# Nanobody substitutions against a Tardiphaga cold shock protein

The target was a CspA-family cold shock protein from Tardiphaga, possibly a single domain of it.

Target sequence: MSDNLTNDGTVFIDGIQAGPVFYWLTLVEETGSVIAEGCISASEELMLRIAASEQVKLQLDEGPTFSLEIEGGASGTRWIRLSKL

Starting nanobody, numbered sequentially like the target: QVQLQESGGGLVQAGGSLRLSCAASGRTDLILAIGWFRQAPGKEREFVATVLTDSGETVYADFVKGRFTLSRDNAKNMVYLQMNSLKPEDTAVYYCGALARLSSSSLGKPSVYWGQGTQVTVSS

Predicted starting complex, target first:
Amino acid sequence: MSDNLTNDGTVFIDGIQAGPVFYWLTLVEETGSVIAEGCISASEELMLRIAASEQVKLQLDEGPTFSLEIEGGASGTRWIRLSKL
Amino acid sequence: QVQLQESGGGLVQAGGSLRLSCAASGRTDLILAIGWFRQAPGKEREFVATVLTDSGETVYADFVKGRFTLSRDNAKNMVYLQMNSLKPEDTAVYYCGALARLSSSSLGKPSVYWGQGTQVTVSS
Repeated sequence: MSDNLTNDGTVFIDGIQAGPVFYWLTLVEETGSVIAEGCISASEELMLRIAASEQVKLQLDEGPTFSLEIEGGASGTRWIRLSKL
Repeated sequence: QVQLQESGGGLVQAGGSLRLSCAASGRTDLILAIGWFRQAPGKEREFVATVLTDSGETVYADFVKGRFTLSRDNAKNMVYLQMNSLKPEDTAVYYCGALARLSSSSLGKPSVYWGQGTQVTVSS
């Protein structure tokens, strides 16, 4: 369980592959479409693009793709939540 | 590259308080996020509270609802979790966890580091 929630992933912005992130996630048990929360780490340039965009998706390593929303943080480390598409 | 040591767990009655401590050592300058997680028997490890080192922002799980406070002593490389108004459902092993870069390069892949855990038991 924890290994597929901690790995490299790929961010898509407006459907276009934007670059790699490292994610460190925990499952969320109680909220409707939200399935996980945690950190992502990426280059500052990629993070600026993510923070400026409304349609961001994260594809987990060898896994599914989710909608990504930034909840906090700055620079190259952000707190995020993942939701079912 | 980073070592984490928890302390402060124990047995406490419902409504009581405990303060957990996490001592970080090694390449603590590479830590991107550090905080507390917990695992109750038969459950997955879950997020409790984390500070993001770049922004200084502290993030809490929804279930905390103001009962726990995370704080840092940067000079001592310590992270604390003050737990108040404890409930039996807070019973778990509490782990200090950190996300840290492998090197000072901004291109380096980070890794996650865990402490050994400290047991918190809240009796009714």

All structures and outcomes here come from prediction, and no affinity was measured.

## Around target W24 and the A74 loop

The first trial combined A33→I in CDR1 with A98→Y and V112→W in CDR3, and came out far behind the starting design in the prediction. Binder V112 had rested against target W24, which both alanines only grazed. The variant could not be placed on the target with confidence. Enlarging all three side chains may have crowded the tryptophan, and the starting design remained the incumbent.

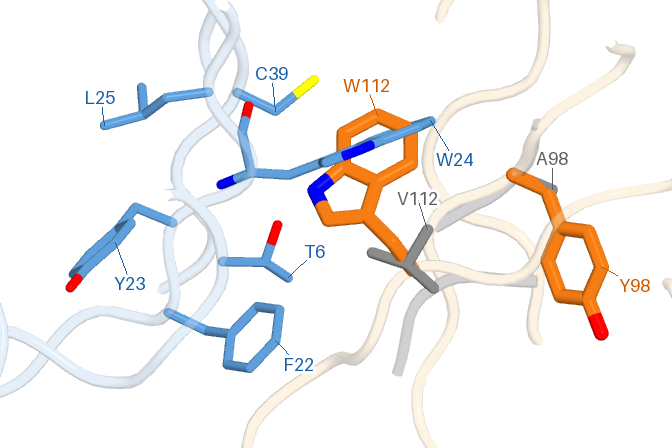
V112→W and A98→Y are overlaid on the earlier pose near target F22 and W24, with old side chains gray, new ones orange and target residues blue. Only one of the repeated predictions is pictured each time, with dashes for its possible hydrogen bonds; the text follows the consensus of the predictions, so the two can differ.

Trial 2 made D54→N in CDR2 and fell behind. The aspartate had skimmed target A74, S75 and G76, whereas the asparagine packed against A74 and hydrogen-bonded to its backbone. An amide can donate a hydrogen bond that a carboxylate cannot, but the new contacts left the poorer result unexplained. D54 was kept.

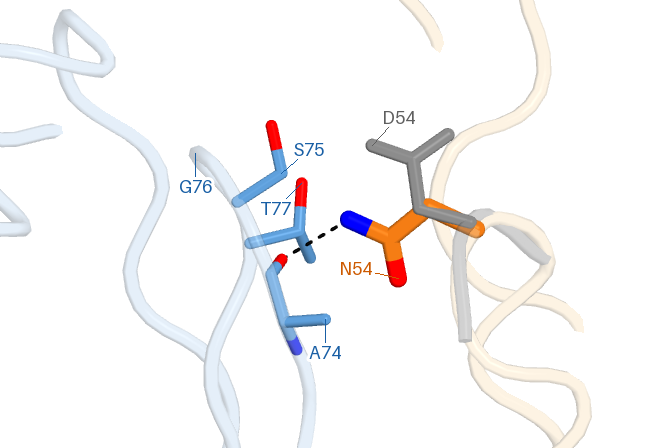
D54→N is shown beside target A74, S75 and G76.

In trial 3, T50→M in CDR2 came out ahead. Threonine had contacted target W79, and methionine reached W24 as well. Its long, flexible, nonpolar side chain suits aromatic surfaces, which plausibly outweighed the loss of contacts between binder F47 and target E37 and between binder L52 and target W79. This variant became the incumbent.

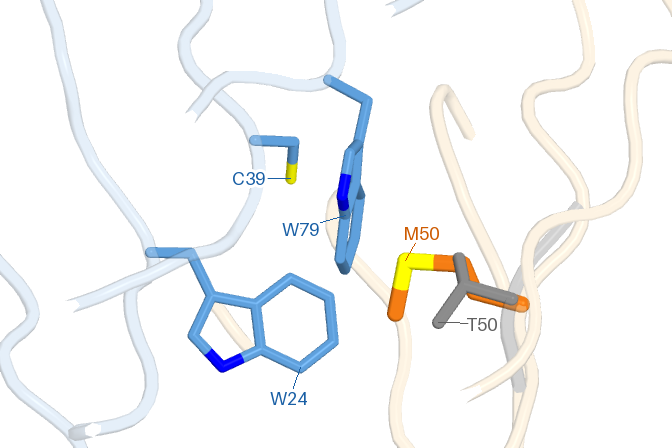
T50→M is shown with target W24, C39 and W79.

Pairing L99→V with S111→D in CDR3 put trial 4 far behind the incumbent. Binder L99 had lain against target F22 and W24, while S111 had no lasting contact. No reliable complex emerged. The shorter valine may have failed to span the aromatic rings, though the added charge could also have contributed.

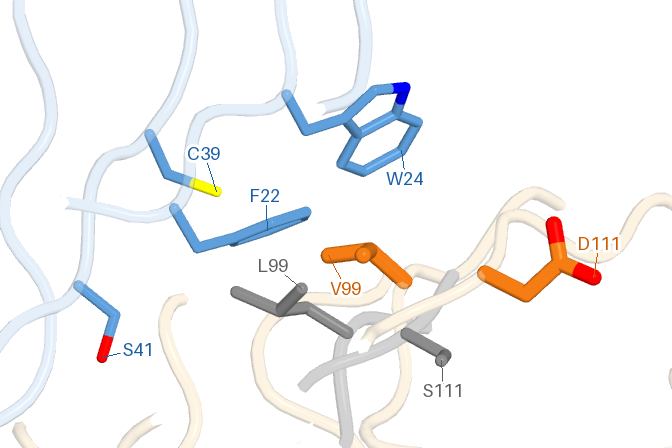
L99→V and S111→D are shown with target F22, W24, C39 and S41.

## The CDR2 and CDR3 sides of the interface

Trial 5 introduced S55→F and V59→F in CDR2 and moved ahead in the prediction. Binder position 55 exchanged its contact with target G73 for one with A74, and position 59 kept target W79 while adding G72. Binder F47 and L52 also regained target E37 and W79, respectively, although binder K109 stopped packing against target D8.

Glycine and alanine leave the backbone accessible, so flat rings may have fitted this loop well. The gain belonged to the pair, and both joined M50 in the incumbent.

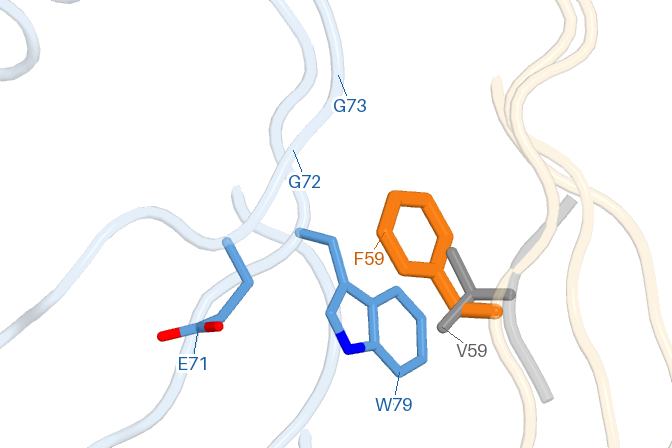
V59→F is shown with target E71, G72, G73 and W79.

P110→S in CDR3, the only substitution in trial 6, came out behind. Serine preserved proline's contact with target F22 and added a hydrogen bond to target S41, while binder L32 and R101 found new partners. However, binder K109 lost both its salt bridge to target D8 and its contact with F22, and binder E57 left target G72. Proline restricts the backbone and may have helped hold the neighboring lysine in position.

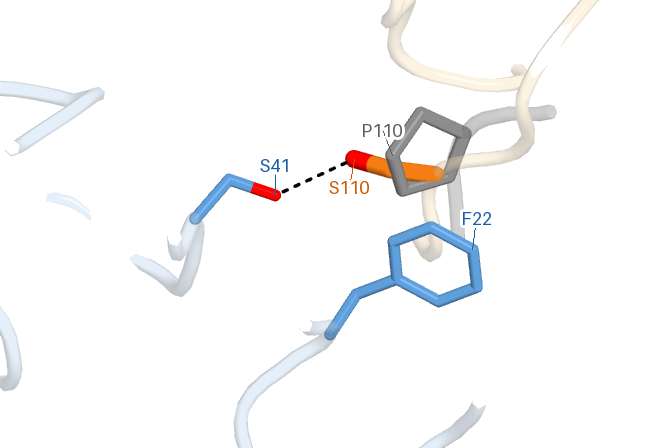
P110→S is shown beside target F22 and S41.

With A33→V and T58→I, trial 7 also trailed the incumbent. Binder V33 packed against target C39, which alanine had only brushed, and binder L52 lost target W79. Position 58 in CDR2 made no consistent contact as either residue. The extra bulk at 33 might have disturbed nearby packing, but this pair alone could not separate the effects.

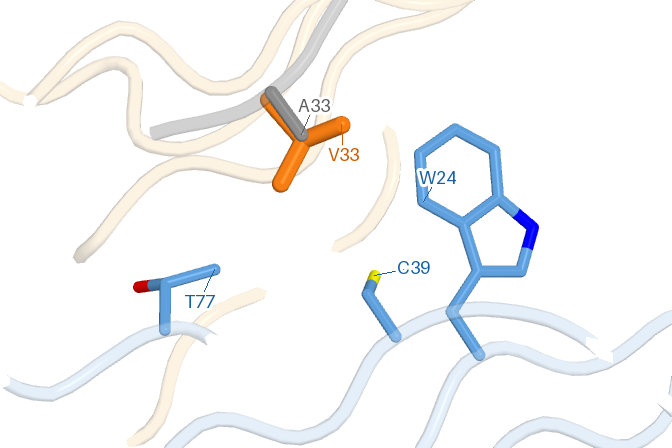
A33→V is shown with target W24, C39 and T77.

Trial 8 tested F55→L with F59→L and finished far behind. Binder L55 still touched target A74, as D54 now did, but L59 kept target W79 without reaching G72. Binder L52 lost target R78 and W79, and binder F47 lost target E37. Since leucine is also hydrophobic, the result suggested that ring size or shape mattered at one or both positions.

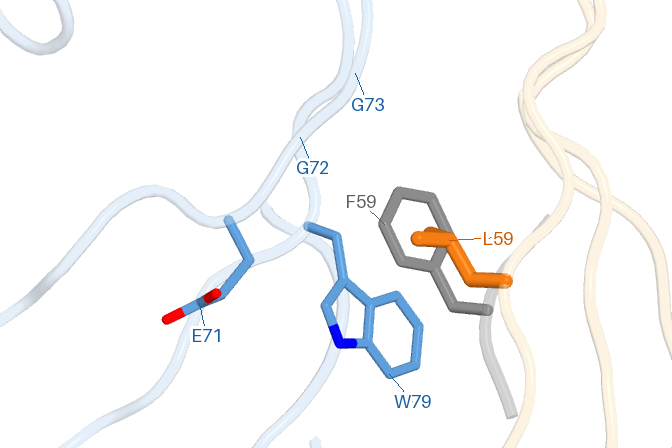
F59→L is shown with target E71, G72, G73 and W79.

The combination of F59→L, L99→N and P110→S left trial 9 far behind, without a trustworthy pose. In the incumbent, binder F59 covered target G72 and W79, L99 covered target F22 and W24, and P110 adjoined F22. Both sides of the interface changed at once, and polar side chains probably made poor partners for the aromatic patch.

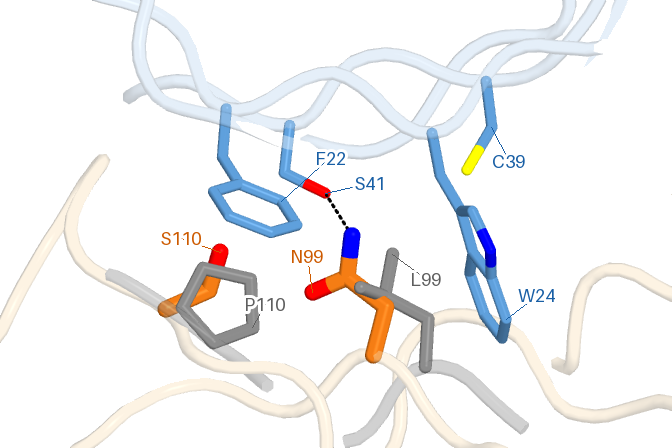
L99→N and P110→S are shown near target F22, W24 and S41.

Trial 10 introduced tyrosines through D54→Y, F59→Y and A98→Y, and came out far behind. Binder Y54 pressed against target A74 and S75, while Y98, like alanine, hardly met target W24. Binder Y59 kept target W79 and hydrogen-bonded to the G73 backbone, but lost G72.

Binder E57 shifted from target G72 to G73, F47 lost target E37, and framework residues met the target's N-terminus. These changes suggested a slightly different seating, which could not be attributed to any one tyrosine.

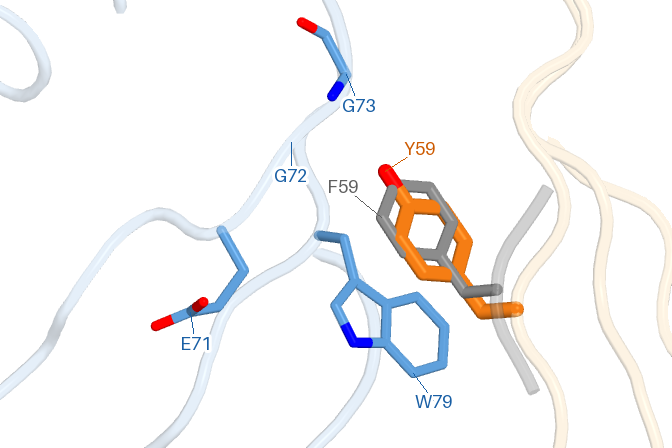
F59→Y is shown with target G72, G73 and W79.

## The aromatic patch and its surroundings

Trial 11 rewrote a stretch of CDR3 with G97→N, A98→R and L99→A, and landed far behind. Binder G97 and A98 had sat at the edge of target W24, with L99 packed against W24 and F22. The variant's position on the target was uncertain. Trimming the leucine while adding larger polar neighbors probably spoiled the fit to these rings.

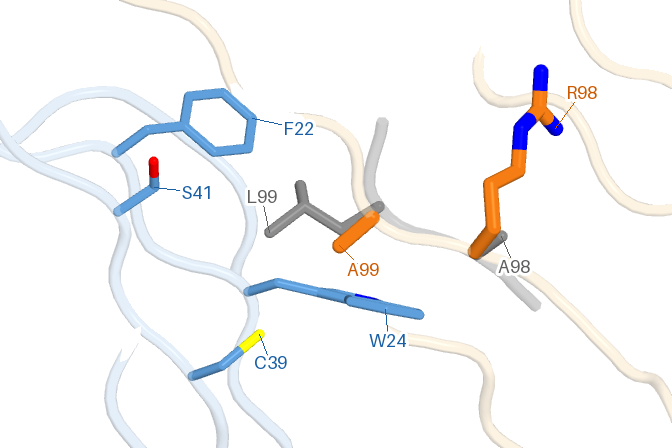
L99→A and A98→R are overlaid on the earlier pose near target F22 and W24.

T58→I alone, in trial 12, came out about level and was not adopted. Neither side chain engaged the target steadily. Binder R45 picked up target M1 and binder E57 lost target G72, with little net effect. This pointed to A33→V as the likelier source of the deficit in trial 7, at least in a binder carrying M50.

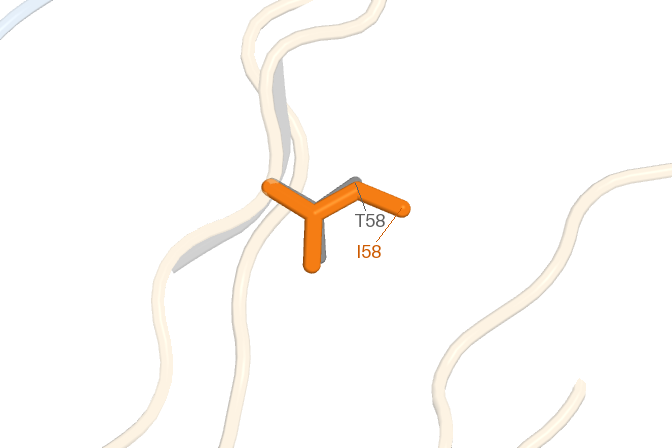
T58→I is shown with no target residue close enough to draw.

In trial 13, L99→Y with P110→Q fell far behind in the prediction. Binder Y99 retained leucine's partners, target F22 and W24, and extended to C39, S41 and T77, hydrogen-bonding to S41 and the F22 backbone. Binder Q110 still touched target F22, while binder L52 lost target W79. The richer contacts did not explain the result, and either the larger ring or the missing proline could have carried a cost.

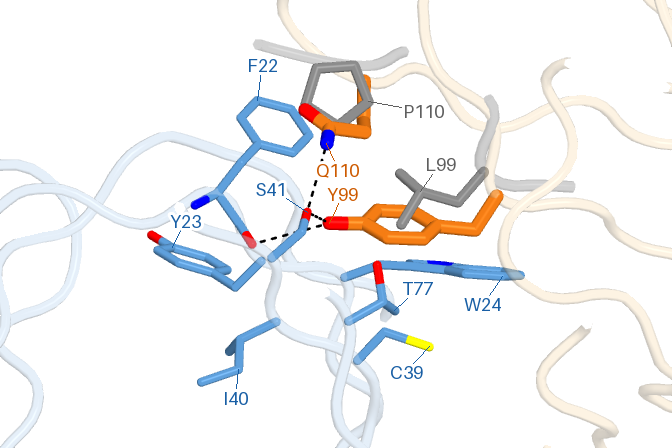
L99→Y and P110→Q are shown with target F22, W24, C39, S41 and T77.

F59→V and V112→T together placed trial 14 far behind. Binder V59 held target W79 but no longer reached G72, and binder L52 lost target R78. Binder T112 stayed against target W24, with a hydroxyl replacing one of valine's methyl groups. The shrunken contact at 59 echoed trial 8, though the added polarity at 112 may have shared the cost.

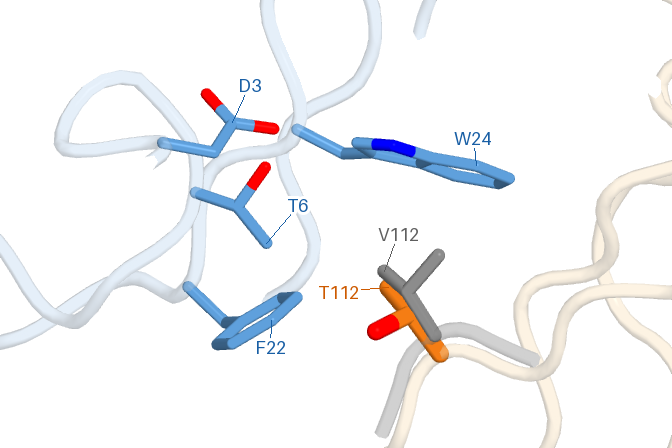
V112→T is shown with target T6, F22 and W24.

Trial 15 combined A33→F with P110→Q and came out far behind. Unlike the small alanine, binder F33 spread across target C39, T77 and W79, while binder L52 moved from target R78 and W79 to G73. The new ring may have displaced the leucine. Binder Q110 kept target F22 and hydrogen-bonded to S41, but the salt bridge from binder K109 to target D8 disappeared, as it had with S110.

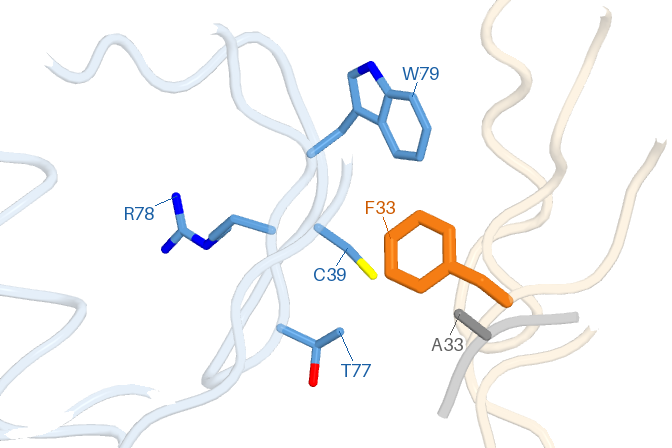
A33→F is shown with target C39, T77, R78 and W79.

M50→T, K109→S and V112→D left trial 16 roughly even with the incumbent, which stayed in place. Binder T50 kept target W79 and gave up W24, which binder A33 now contacted. Binder S109 replaced the salt bridge to target D8 with a hydrogen bond and stayed on F22, while D112 remained against target W24.

Binder F37 and W114 gained target T26 and N4, respectively, and binder E57 lost target G72. Gains may have offset losses, but neither the salt bridge nor a nonpolar residue at 112 appeared indispensable.

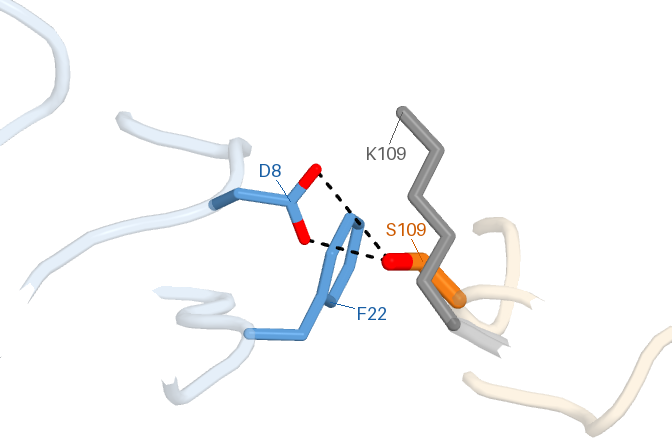
K109→S is shown beside target D8 and F22.

## Around target C39, T77 and W79

Trial 17 paired D54→R with G97→A and dropped far behind. Binder R54 made only glancing contact with target E44 and S75, forming no salt bridge despite the nearby acid. Binder A97 packed against target W24, which glycine had scarcely reached. The contacts offered no clear explanation, although reversing a charge or filling a tight space could each have been costly.

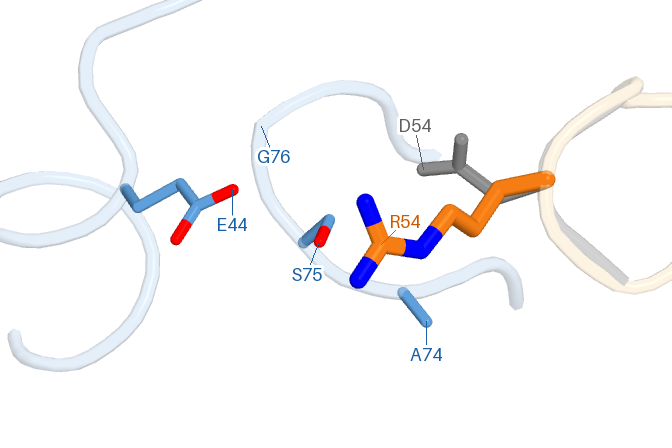
D54→R is shown with target E44, A74, S75 and G76.

With L52→N and L99→F, trial 18 came out far behind and yielded no dependable pose. Binder L52 had lain along target T77, R78 and W79, and L99 against target F22 and W24. Asparagine offered less nonpolar surface to the first site, while a rigid phenylalanine may have fitted the second less well than leucine.

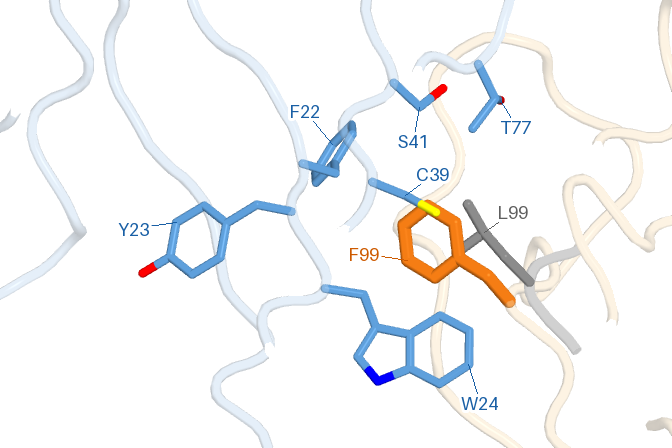
L99→F is shown with target F22, W24, C39 and S41.

Trial 19 brought together A33→V, M50→T and G108→S, and came out ahead in the prediction. Binder V33 packed against target W24 and C39, both barely reached by alanine, while T50 withdrew from W24 and kept W79. Position 108 in CDR3 had no steady contact before or after. Binder F37 gained target T26, the backbone of binder F47 hydrogen-bonded to T26, and binder F59 reached target E71, although binder L52 lost target W79.

Valine at 33 had trailed alongside M50, so the two may have competed for space near target W24. An effect of S108 on loop shape could not be excluded. All three substitutions entered the incumbent.

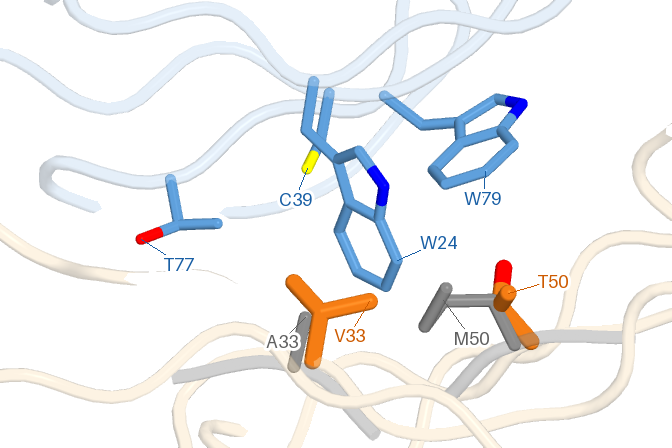
A33→V and M50→T are shown with target W24, C39, T77 and W79.

## What the predictions favored

The last incumbent was the best design overall, far ahead of the start and with a confidently modelled interface. It carried A33→V, S55→F, V59→F and G108→S, with position 50 back at threonine.

Final sequence: QVQLQESGGGLVQAGGSLRLSCAASGRTDLILVIGWFRQAPGKEREFVATVLTDFGETFYADFVKGRFTLSRDNAKNMVYLQMNSLKPEDTAVYYCGALARLSSSSLSKPSVYWGQGTQVTVSS

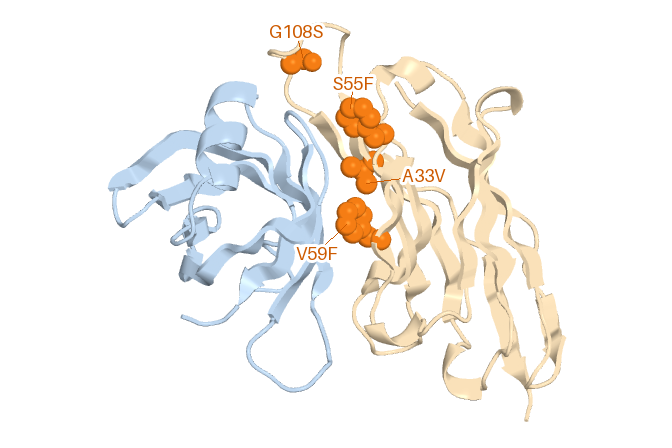
The whole final complex is shown with the target pale blue, the binder pale orange and side chains differing from the start as orange spheres.

The predictions favored nonpolar coverage of target F22, W24 and W79. Binder L99, P110 and V112 covered F22, while V33, L99, V112 and framework F37 and W114 surrounded W24. Every variant lacking L99 fell far behind, although each carried other substitutions too. Target W79 was met by framework F47 with T50 and F59. Positions 33 and 50 seemed best chosen together, with valine accompanying threonine or alanine accompanying methionine.

Along the target's E71 to A74 stretch, the favored choice was phenylalanine at both binder 55 and 59, with L52 on nearby target T77 and R78. Polar contacts completed the modelled interface: binder E57 to the target G73 backbone, the binder F47 backbone to target T26, and salt bridges from binder D62 to target R81 and binder K109 to target D8. The last of these appeared replaceable.

The predictions argued against replacing binder D54 or P110 and, with less certainty about individual causes, against aromatic bulk at 33, large residues at 98 and smaller side chains at 59. Extra hydrogen bonds repeatedly appeared in variants that came out behind, so the pattern favored side chains sized to the target's aromatic surface over simply adding contacts.